Mutating a minibinder against an archaeal TfoX N-terminal domain-containing protein

Target, a TfoX N-terminal domain-containing protein from Archaea: MEWKKALAELVELLAQRMKKVDCQFREMFGYPAYFINGNMFTGVHAEDIFLRLSTSDIQKIMKTHSQVTPFEPMPGRAMSGYVVIPKTVHMNDKAFAEWLGRSIEYVSSLPPKQKKR

Starting minibinder, 94 residues: SSGEEIEEIIEEIEELMEEIEELLEELEELLKTLKNKKEVEKFMIQYVYLMMMFDKAQDEEEENPEKRAAILRGMVGELRSMRAALKEILREIQ

This is the structural model for those sequences.
């Protein structure tokens, strides 16, 4: 297991897309993460953009984009409900905007968290 | 009741995560000179993983509250172990 800085080009790419989203931002040791009502939905982990989706939408994105993979923030420890968004998706503005929109809709439907942090 | 126990566990996780974050931030500032750099970096990755686990575990998508409770209890043990290790690293530097 090796720690790597978040890839700067992905950090900038995601930050640009988040400018129009009413969300909260937190950076953990250089790893950006974005939240709606206290619920995390996207960010950059090392060299990966990760995205939270409903179970139904995970099935759909994996059928539609064969390079989408389960998210393993620690090797061997998959995080259910999250996928890694590959370059073939995040470099396609229309496709990425669609899946980001589905993520935002899903996470906005979850109960708000009462966070002290 | 089990609901009250889970709330106490959630509060403990929140406190542990705050302490661990502060310890990691202090150690991150020292990373350039740390002989334990690789170990601290592993804890940074582990902290991020557990924060995501905690965030997700607090959602109501699980219909099995016993499974959720087991996940949260496991997180307490993992976080306590991390805190102890990080405090020892910091003491060795000071």
């Amino acid at each position: 297991m090796e720690w790597k800085k978040a890839l700067a080009e992905l950090v900038e790419l995601l930050a640009q897309r988040m400018k129009k989203v009413d969300c909260q931002f937190r950076e953990m040791f250089g790893y950006p993460a974005y939240f709606i009502n206290g619920n995390m939905f996207t960010g950059v982990h090392a060299e990966d953009i990760f995205l939270r989706l409903s179970t139904s939408d995970i099935q759909k994105i994996m059928k539609t984009h064969s390079q989408v993979t389960p998210f393993e923030p620690m090797p061997g420890r998959a995080m259910s409900g999250y996928v890694v968004i590959p370059k073939t998706v995040h470099m396609n503005d229309k496709a990425f905007a669609e899946w980001l929109g589905r993520s935002i809709e899903y996470v906005s439907s979850l109960p708000p968290k009462q966070k002290k942090r | 009741s089990s609901g009250e126990e889970i709330e106490e566990i959630i509060e403990e996780i929140e406190e542990l995560m705050e302490e661990i974050e502060e310890l990691l931030e202090e150690l991150e500032e020292l990373l350039k000179t740390l002989k334990n750099k690789k170990e601290v970096e592993k804890f940074m990755i582990q902290y991020v993983y557990l924060m995501m686990m905690f965030d997700k575990a607090q959602d109501e998508e699980e219909e099995n509250p016993e499974k959720r409770a087991a996940i949260l209890r496991g997180m307490v043990g993992e976080l306590r172990s991390m805190r102890a290790a990080l405090k020892e690293i910091l003491r060795e530097i000071q």

The binder lays its second helix across a site rich in methionines and aromatic rings. Binder Met44 and Ile45 lie against target Trp3, with Met44 also reaching Phe29. Further along, binder Met52 sits among target Met40, Phe50, Phe71, Met79 and Tyr82, while binder Asp55 and Asp59 form salt bridges with target Arg52 and Lys113.

All structures and binding outcomes here come from computation, not measurement. Each variant is made from, and compared with, the current lead, which is initially the starting design.

1. What do Leu24→Val in helix 1 and Met53→Thr in helix 2 do together? Result: Predicted binding is about the same, so the lead stays. The shorter Val24 still reaches target Phe29, while Thr53 only grazes target Met79, where methionine rests against it. Neither longer side chain appears essential.

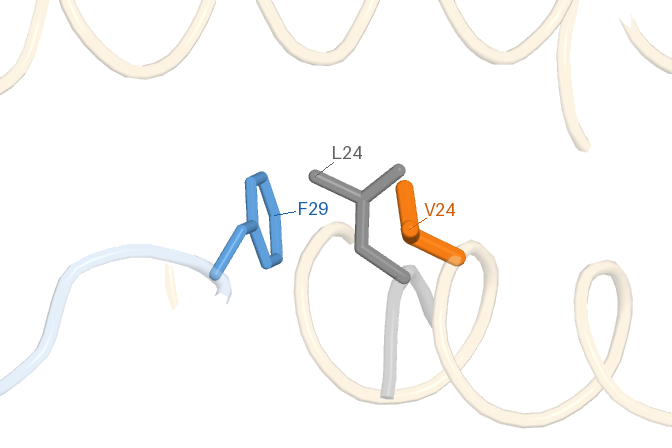
Leu24→Val beside target Phe29, with the old side chain in gray, the new one in orange and target residues in blue. The close-ups each come from a single predicted structure, whose polar contacts are dashed; some don't hold up in repeat predictions, and the text doesn't count them.

2. What follows from reversing a charge in helix 3 with Glu78→Arg? Result: The modelled interaction is essentially unchanged, and the mutation is dropped. A salt bridge to target Arg77 gives way to neighbouring positive charges. That bridge probably contributes little, as is common for ion pairs exposed to water.

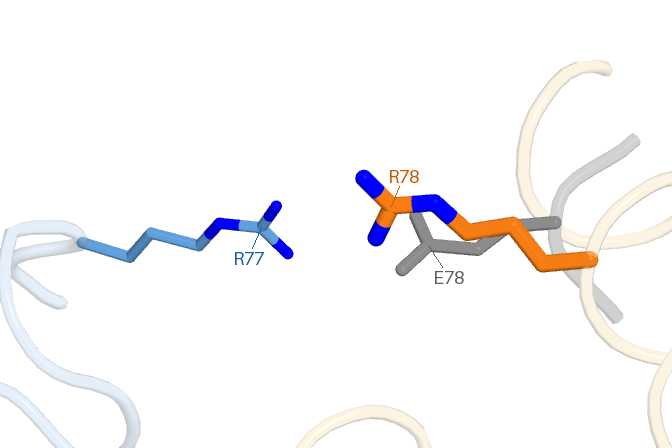
Glu78→Arg with target Arg77.

3. How does the binder fare with Glu14→Asp in helix 1 and Asp55→Phe in helix 2? Result: It is predicted to bind about as well as the lead, which stays. Position 55 trades its salt bridges and hydrogen bonds for packing against target Arg26, Met28 and Phe35, keeping contact with Met40. Asp14 meets target Arg117, whereas Glu14 only brushes Lys116. New packing may offset the lost polar bonds.

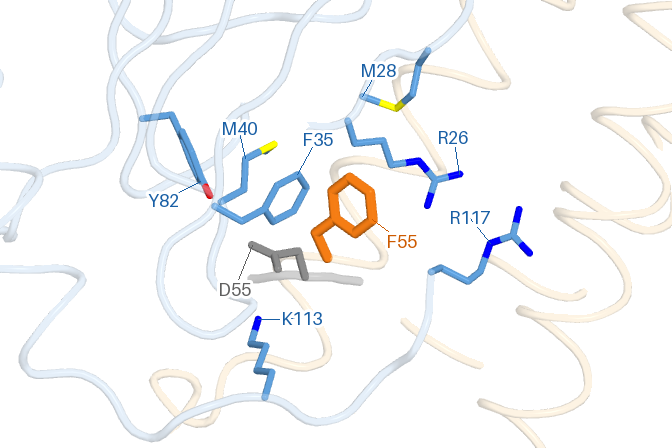
Asp55→Phe with target residues including Arg26, Met28, Phe35, Met40 and Lys113.

4. What about Met52→Trp in helix 2 with Glu61→Tyr in the following loop? Result: This variant is predicted to bind worse and is discarded. Trp52 keeps most of methionine's partners but loses target Tyr82, and binder Asp55 loses its hydrogen bond to Met40 and salt bridge to Lys113. Position 61 has no stable contact in either form. The bulky ring may disturb the fit, though the mutations are not tested separately.

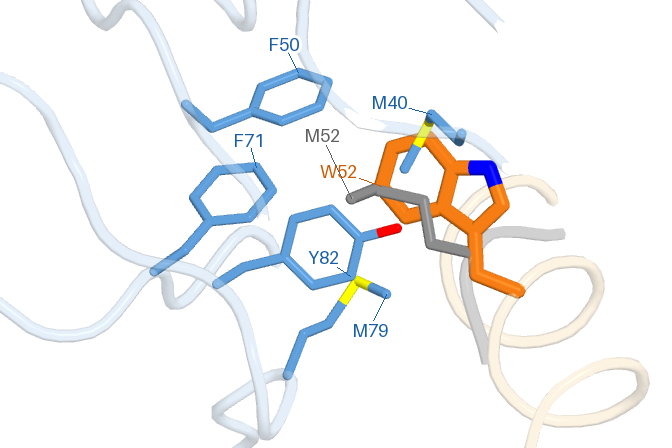
Met52→Trp among target Met40, Phe50, Phe71, Met79 and Tyr82.

5. How do Met44→Tyr and Tyr49→Ile, both in helix 2, affect the complex? Result: The modelled interaction gets weaker, and neither is kept. Tyr44 leaves target Trp3, lying against Met28, Phe29 and Tyr31, while Ile49 lacks tyrosine's contact with target Arg77. The whole binder shifts, and its Glu41 also loses Trp3. Either mutation could be responsible.

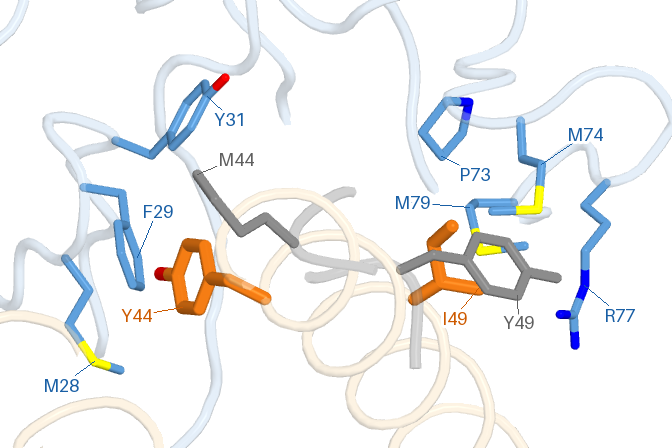
Met44→Tyr and Tyr49→Ile with target Met28, Phe29, Tyr31, Pro73, Met74, Arg77 and Met79.

6. What does Met53→Lys do in helix 2? Result: The prediction hardly moves, and Met53 stays. Lysine lies against target Met79 as methionine does, although its charge comes near target Arg77. Together with variant 1, this suggests a tolerant position.

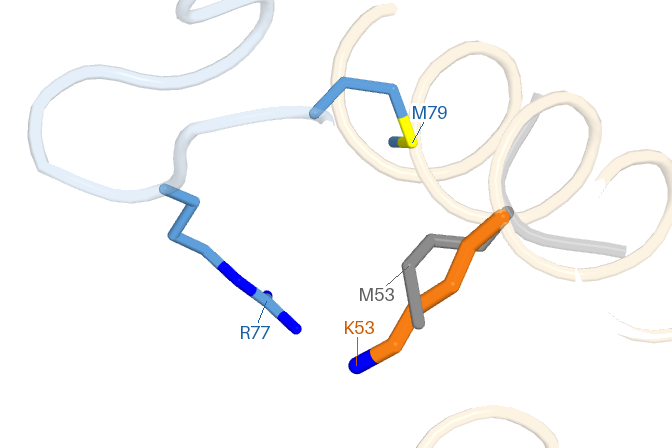
Met53→Lys beside target Arg77 and Met79.

7. What happens with Glu14→Trp in helix 1 and Val48→Asn in helix 2? Result: Predicted binding holds level, leaving the lead in place. Trp14 finds target Lys115. Asn48 loses valine's contact with target Tyr31 but stays against Met28 and hydrogen-bonds to its backbone, which may repay the cost of placing a polar group in the interface.

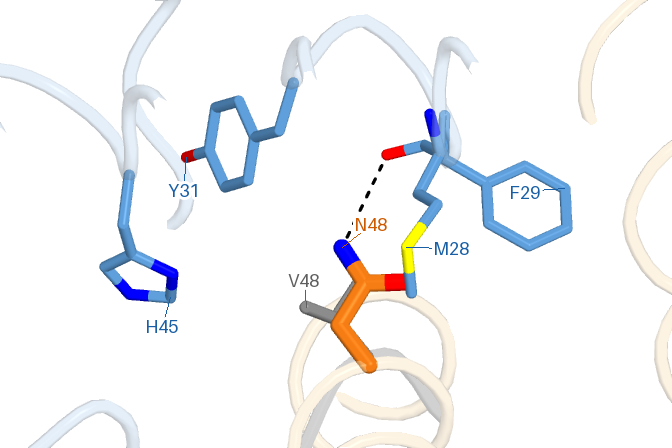
Val48→Asn with target Met28, Phe29, Tyr31 and His45.

8. What is the effect of Met17→Ile in helix 1 with Met51→Ala in helix 2? Result: The modelled interaction is about as strong as before, and neither is adopted. Position 17 makes no lasting contact either way. Alanine gives up Met51's packing on target Met40 and only skims Met28, which binder Tyr47 now touches. Met51 seems dispensable despite lying in the interface.

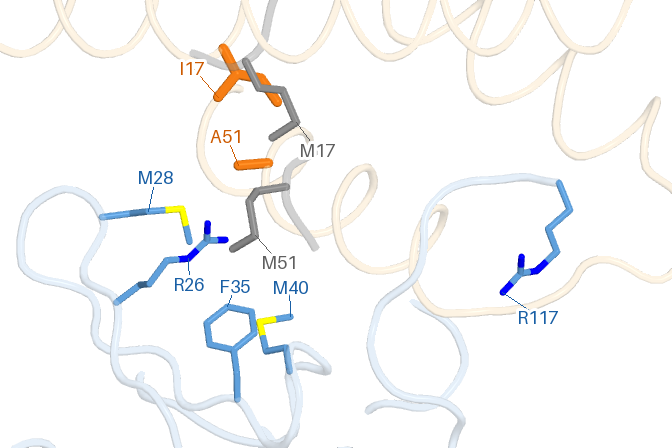
Met51→Ala and Met17→Ile with target Arg26, Met28, Phe35, Met40 and Arg117.

9. What if Leu24→Val is paired with Glu78→Phe? Result: The variant is predicted to bind better and becomes the current lead, carrying both mutations forward. Val24 keeps target Phe29, while Phe78 gives up the Arg77 salt bridge and has no stable target partner. Binder Glu21, Ile45 and Val48 gain contacts with target Phe29, Glu2 and Trp3, respectively, as some contacts with target Met1, Met74 and Met79 disappear. The helices may settle differently, but the contacts do not clearly explain the gain or assign it to either mutation.

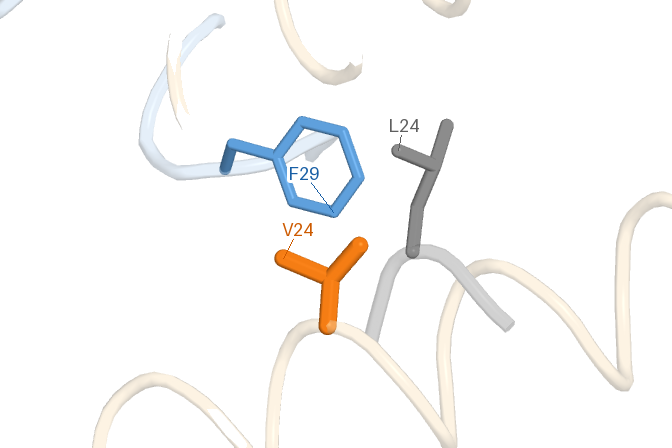
Leu24→Val next to target Phe29.

10. How does this lead respond to Glu41→Met and Met52→Arg in helix 2? Result: The modelled interaction gets far weaker, and both are dropped. Met41 touches target Trp3 just as glutamate does. Arg52 hydrogen-bonds to the backbone of target Val44 but loses His45 and Phe71, which Met52 contacts in this lead. Salt bridges from binder Glu21 to Arg26 and Asp55 to Lys113 also go. Burying a charge among hydrophobic residues is a likely cause, although Met41 cannot be excluded.

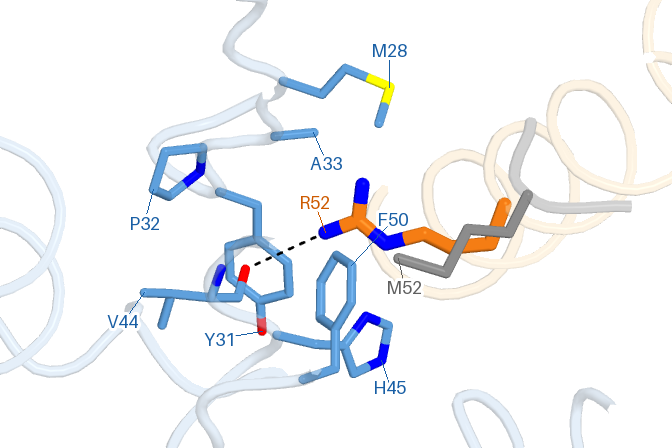
Met52→Arg with target residues including Val44, His45 and Phe50.

11. What does Met44→Asp do on its own? Result: It is predicted to bind far worse and is rejected. No reliable bound arrangement emerges, so there are no new contacts to inspect. A short, charged side chain presumably cannot replace methionine against the rings of target Trp3 and Phe29.

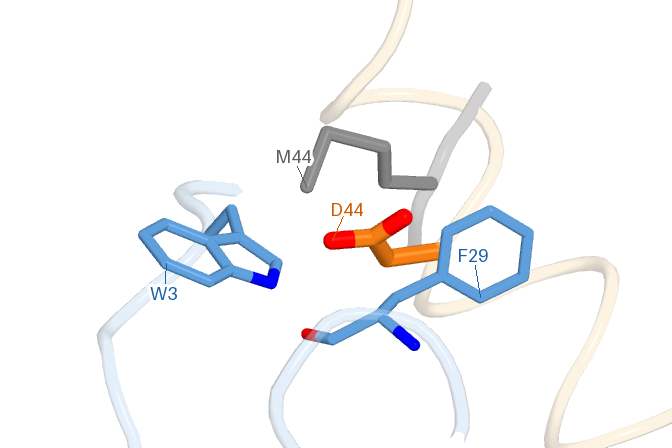
Met44→Asp with target Trp3 and Phe29.

12. And Met44→Val? Result: Predicted binding is again far worse, so Met44 remains. Valine still touches target Trp3 and Phe29, though neighbouring contacts rearrange and binder Val48 loses Trp3. Being hydrophobic is apparently insufficient: a short, branched residue may fill the space less well, and valine is also less suited to helices.

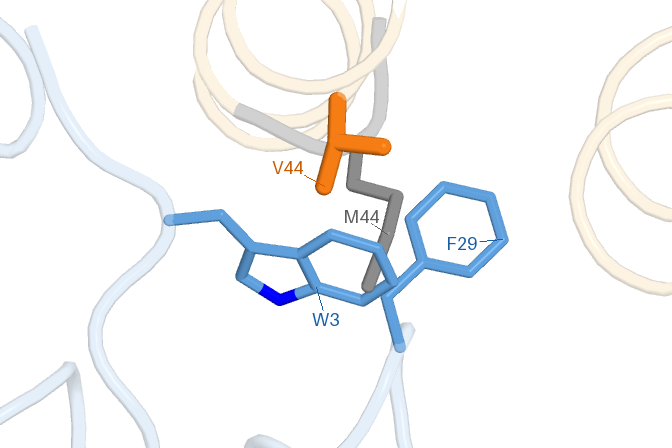
Met44→Val with target Trp3 and Phe29.

13. What comes of Met52→Leu? Result: The modelled interaction gets stronger, making this the current lead. Leucine keeps target Met40, Phe71, Pro73 and Met79 while giving up His45 and Phe50, and binder Met53 gains contact with Met79. Since the gain comes without wider contact at position 52, it may reflect a compact, helix-friendly side chain that has less flexibility to lose on binding.

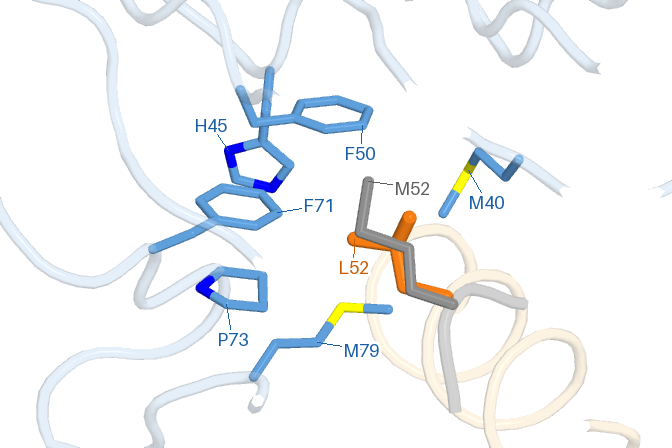
Met52→Leu among target Met40, His45, Phe50, Phe71, Pro73 and Met79.

14. What do the loop mutations Glu62→Asp and Glu63→Lys do? Result: The variant is predicted to bind worse and is set aside. Neither position holds a target contact before or after, so the contacts offer no explanation. Altered loop shape or overall charge is a possibility.

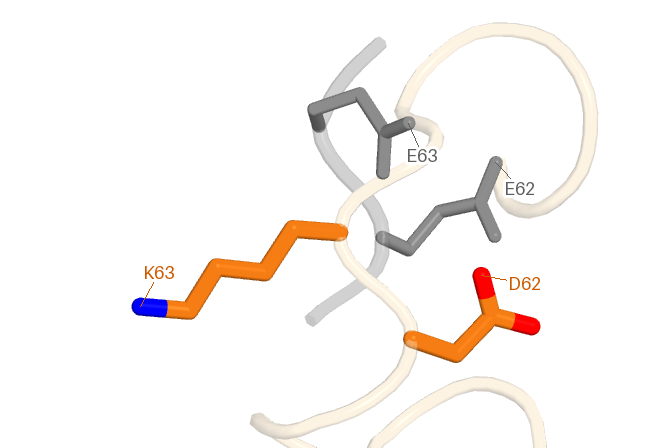
Glu62→Asp and Glu63→Lys, with no target residue near enough to show.

15. How does Ile45→Tyr in helix 2 compare with the lead? Result: Predicted binding weakens, and Ile45 stays. Isoleucine lies against target Met1, Glu2 and Trp3. Tyrosine keeps only Met1 of these, reaching instead to Met74 and hydrogen-bonding to the backbone of Pro73. The new bond apparently does not make up for the packing lost around Trp3.

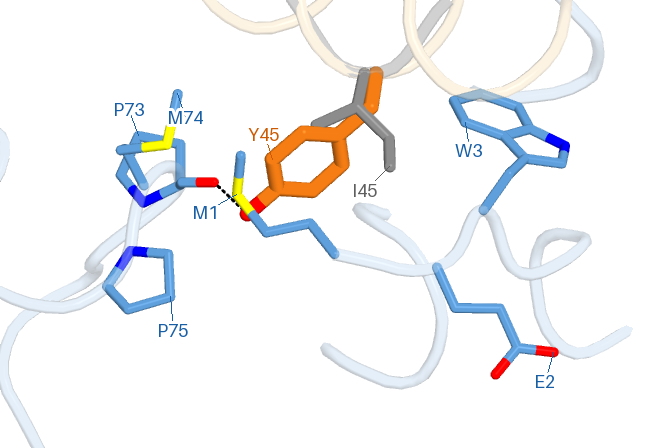
Ile45→Tyr with target Met1, Glu2, Trp3, Pro73, Met74 and Pro75.

16. What happens with Asp55→Val? Result: The design is predicted to bind worse, so the lead keeps Asp55. Valine still touches target Met40 but loses the salt bridge and backbone hydrogen bond to Lys113. Unlike phenylalanine in variant 3, it finds no new partners, which may be why the loss shows here.

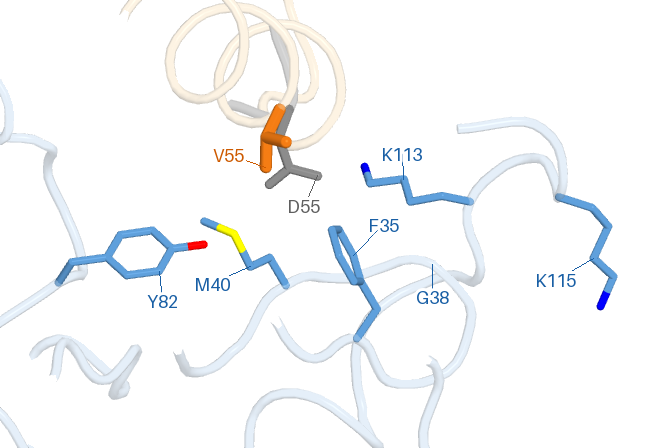
Asp55→Val with target residues including Phe35, Met40 and Lys113.

17. What is the effect of Met44→Lys? Result: The modelled interaction gets weaker, and the lead is unchanged. Lysine touches target Trp3 and Phe29 as methionine does, and the penalty is smaller than with aspartate or valine. Its long, unbranched chain probably mimics methionine in part, while its charge suits this spot less well.

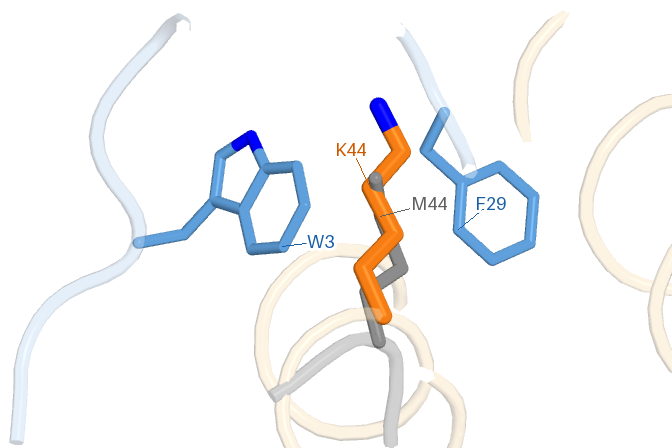
Met44→Lys with target Trp3 and Phe29.

The best design is variant 13, which carries Leu24→Val, Met52→Leu and Glu78→Phe. It is predicted to bind far better than the starting design, and its interface is modelled with confidence.

Final sequence: SSGEEIEEIIEEIEELMEEIEELVEELEELLKTLKNKKEVEKFMIQYVYLMLMFDKAQDEEEENPEKRAAILRGMVGFLRSMRAALKEILREIQ

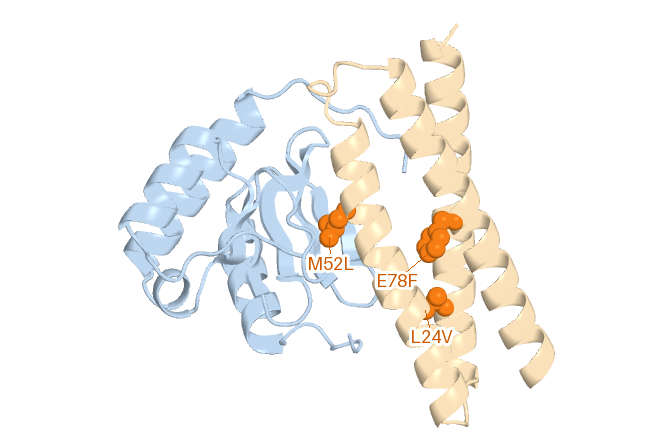
The final complex, with the target in pale blue, the binder in pale orange and the side chains that differ from the start as orange spheres.

For this target, the predictions favor a helix presenting well-fitted hydrophobic side chains at binder positions 44, 45 and 52. Methionine is the best residue tried at 44, against target Trp3 and Phe29, and isoleucine beats tyrosine at 45. Leucine is preferred at 52, among target Met40, Phe71, Pro73 and Met79. At 55, aspartate pairs with target Lys113, although phenylalanine may substitute through packing. Binder Val24 and Phe78 are favored as a pair, while positions 14, 17, 48, 51 and 53 tolerate the changes tried.

The predictions argue against short or charged residues at 44 and against valine at 55. Tryptophan or arginine at 52, and Tyr44 with Ile49, also look unfavorable, though that evidence comes from double mutations. The binder's loop is best left with Glu62 and Glu63, even though neither makes a lasting contact with the target.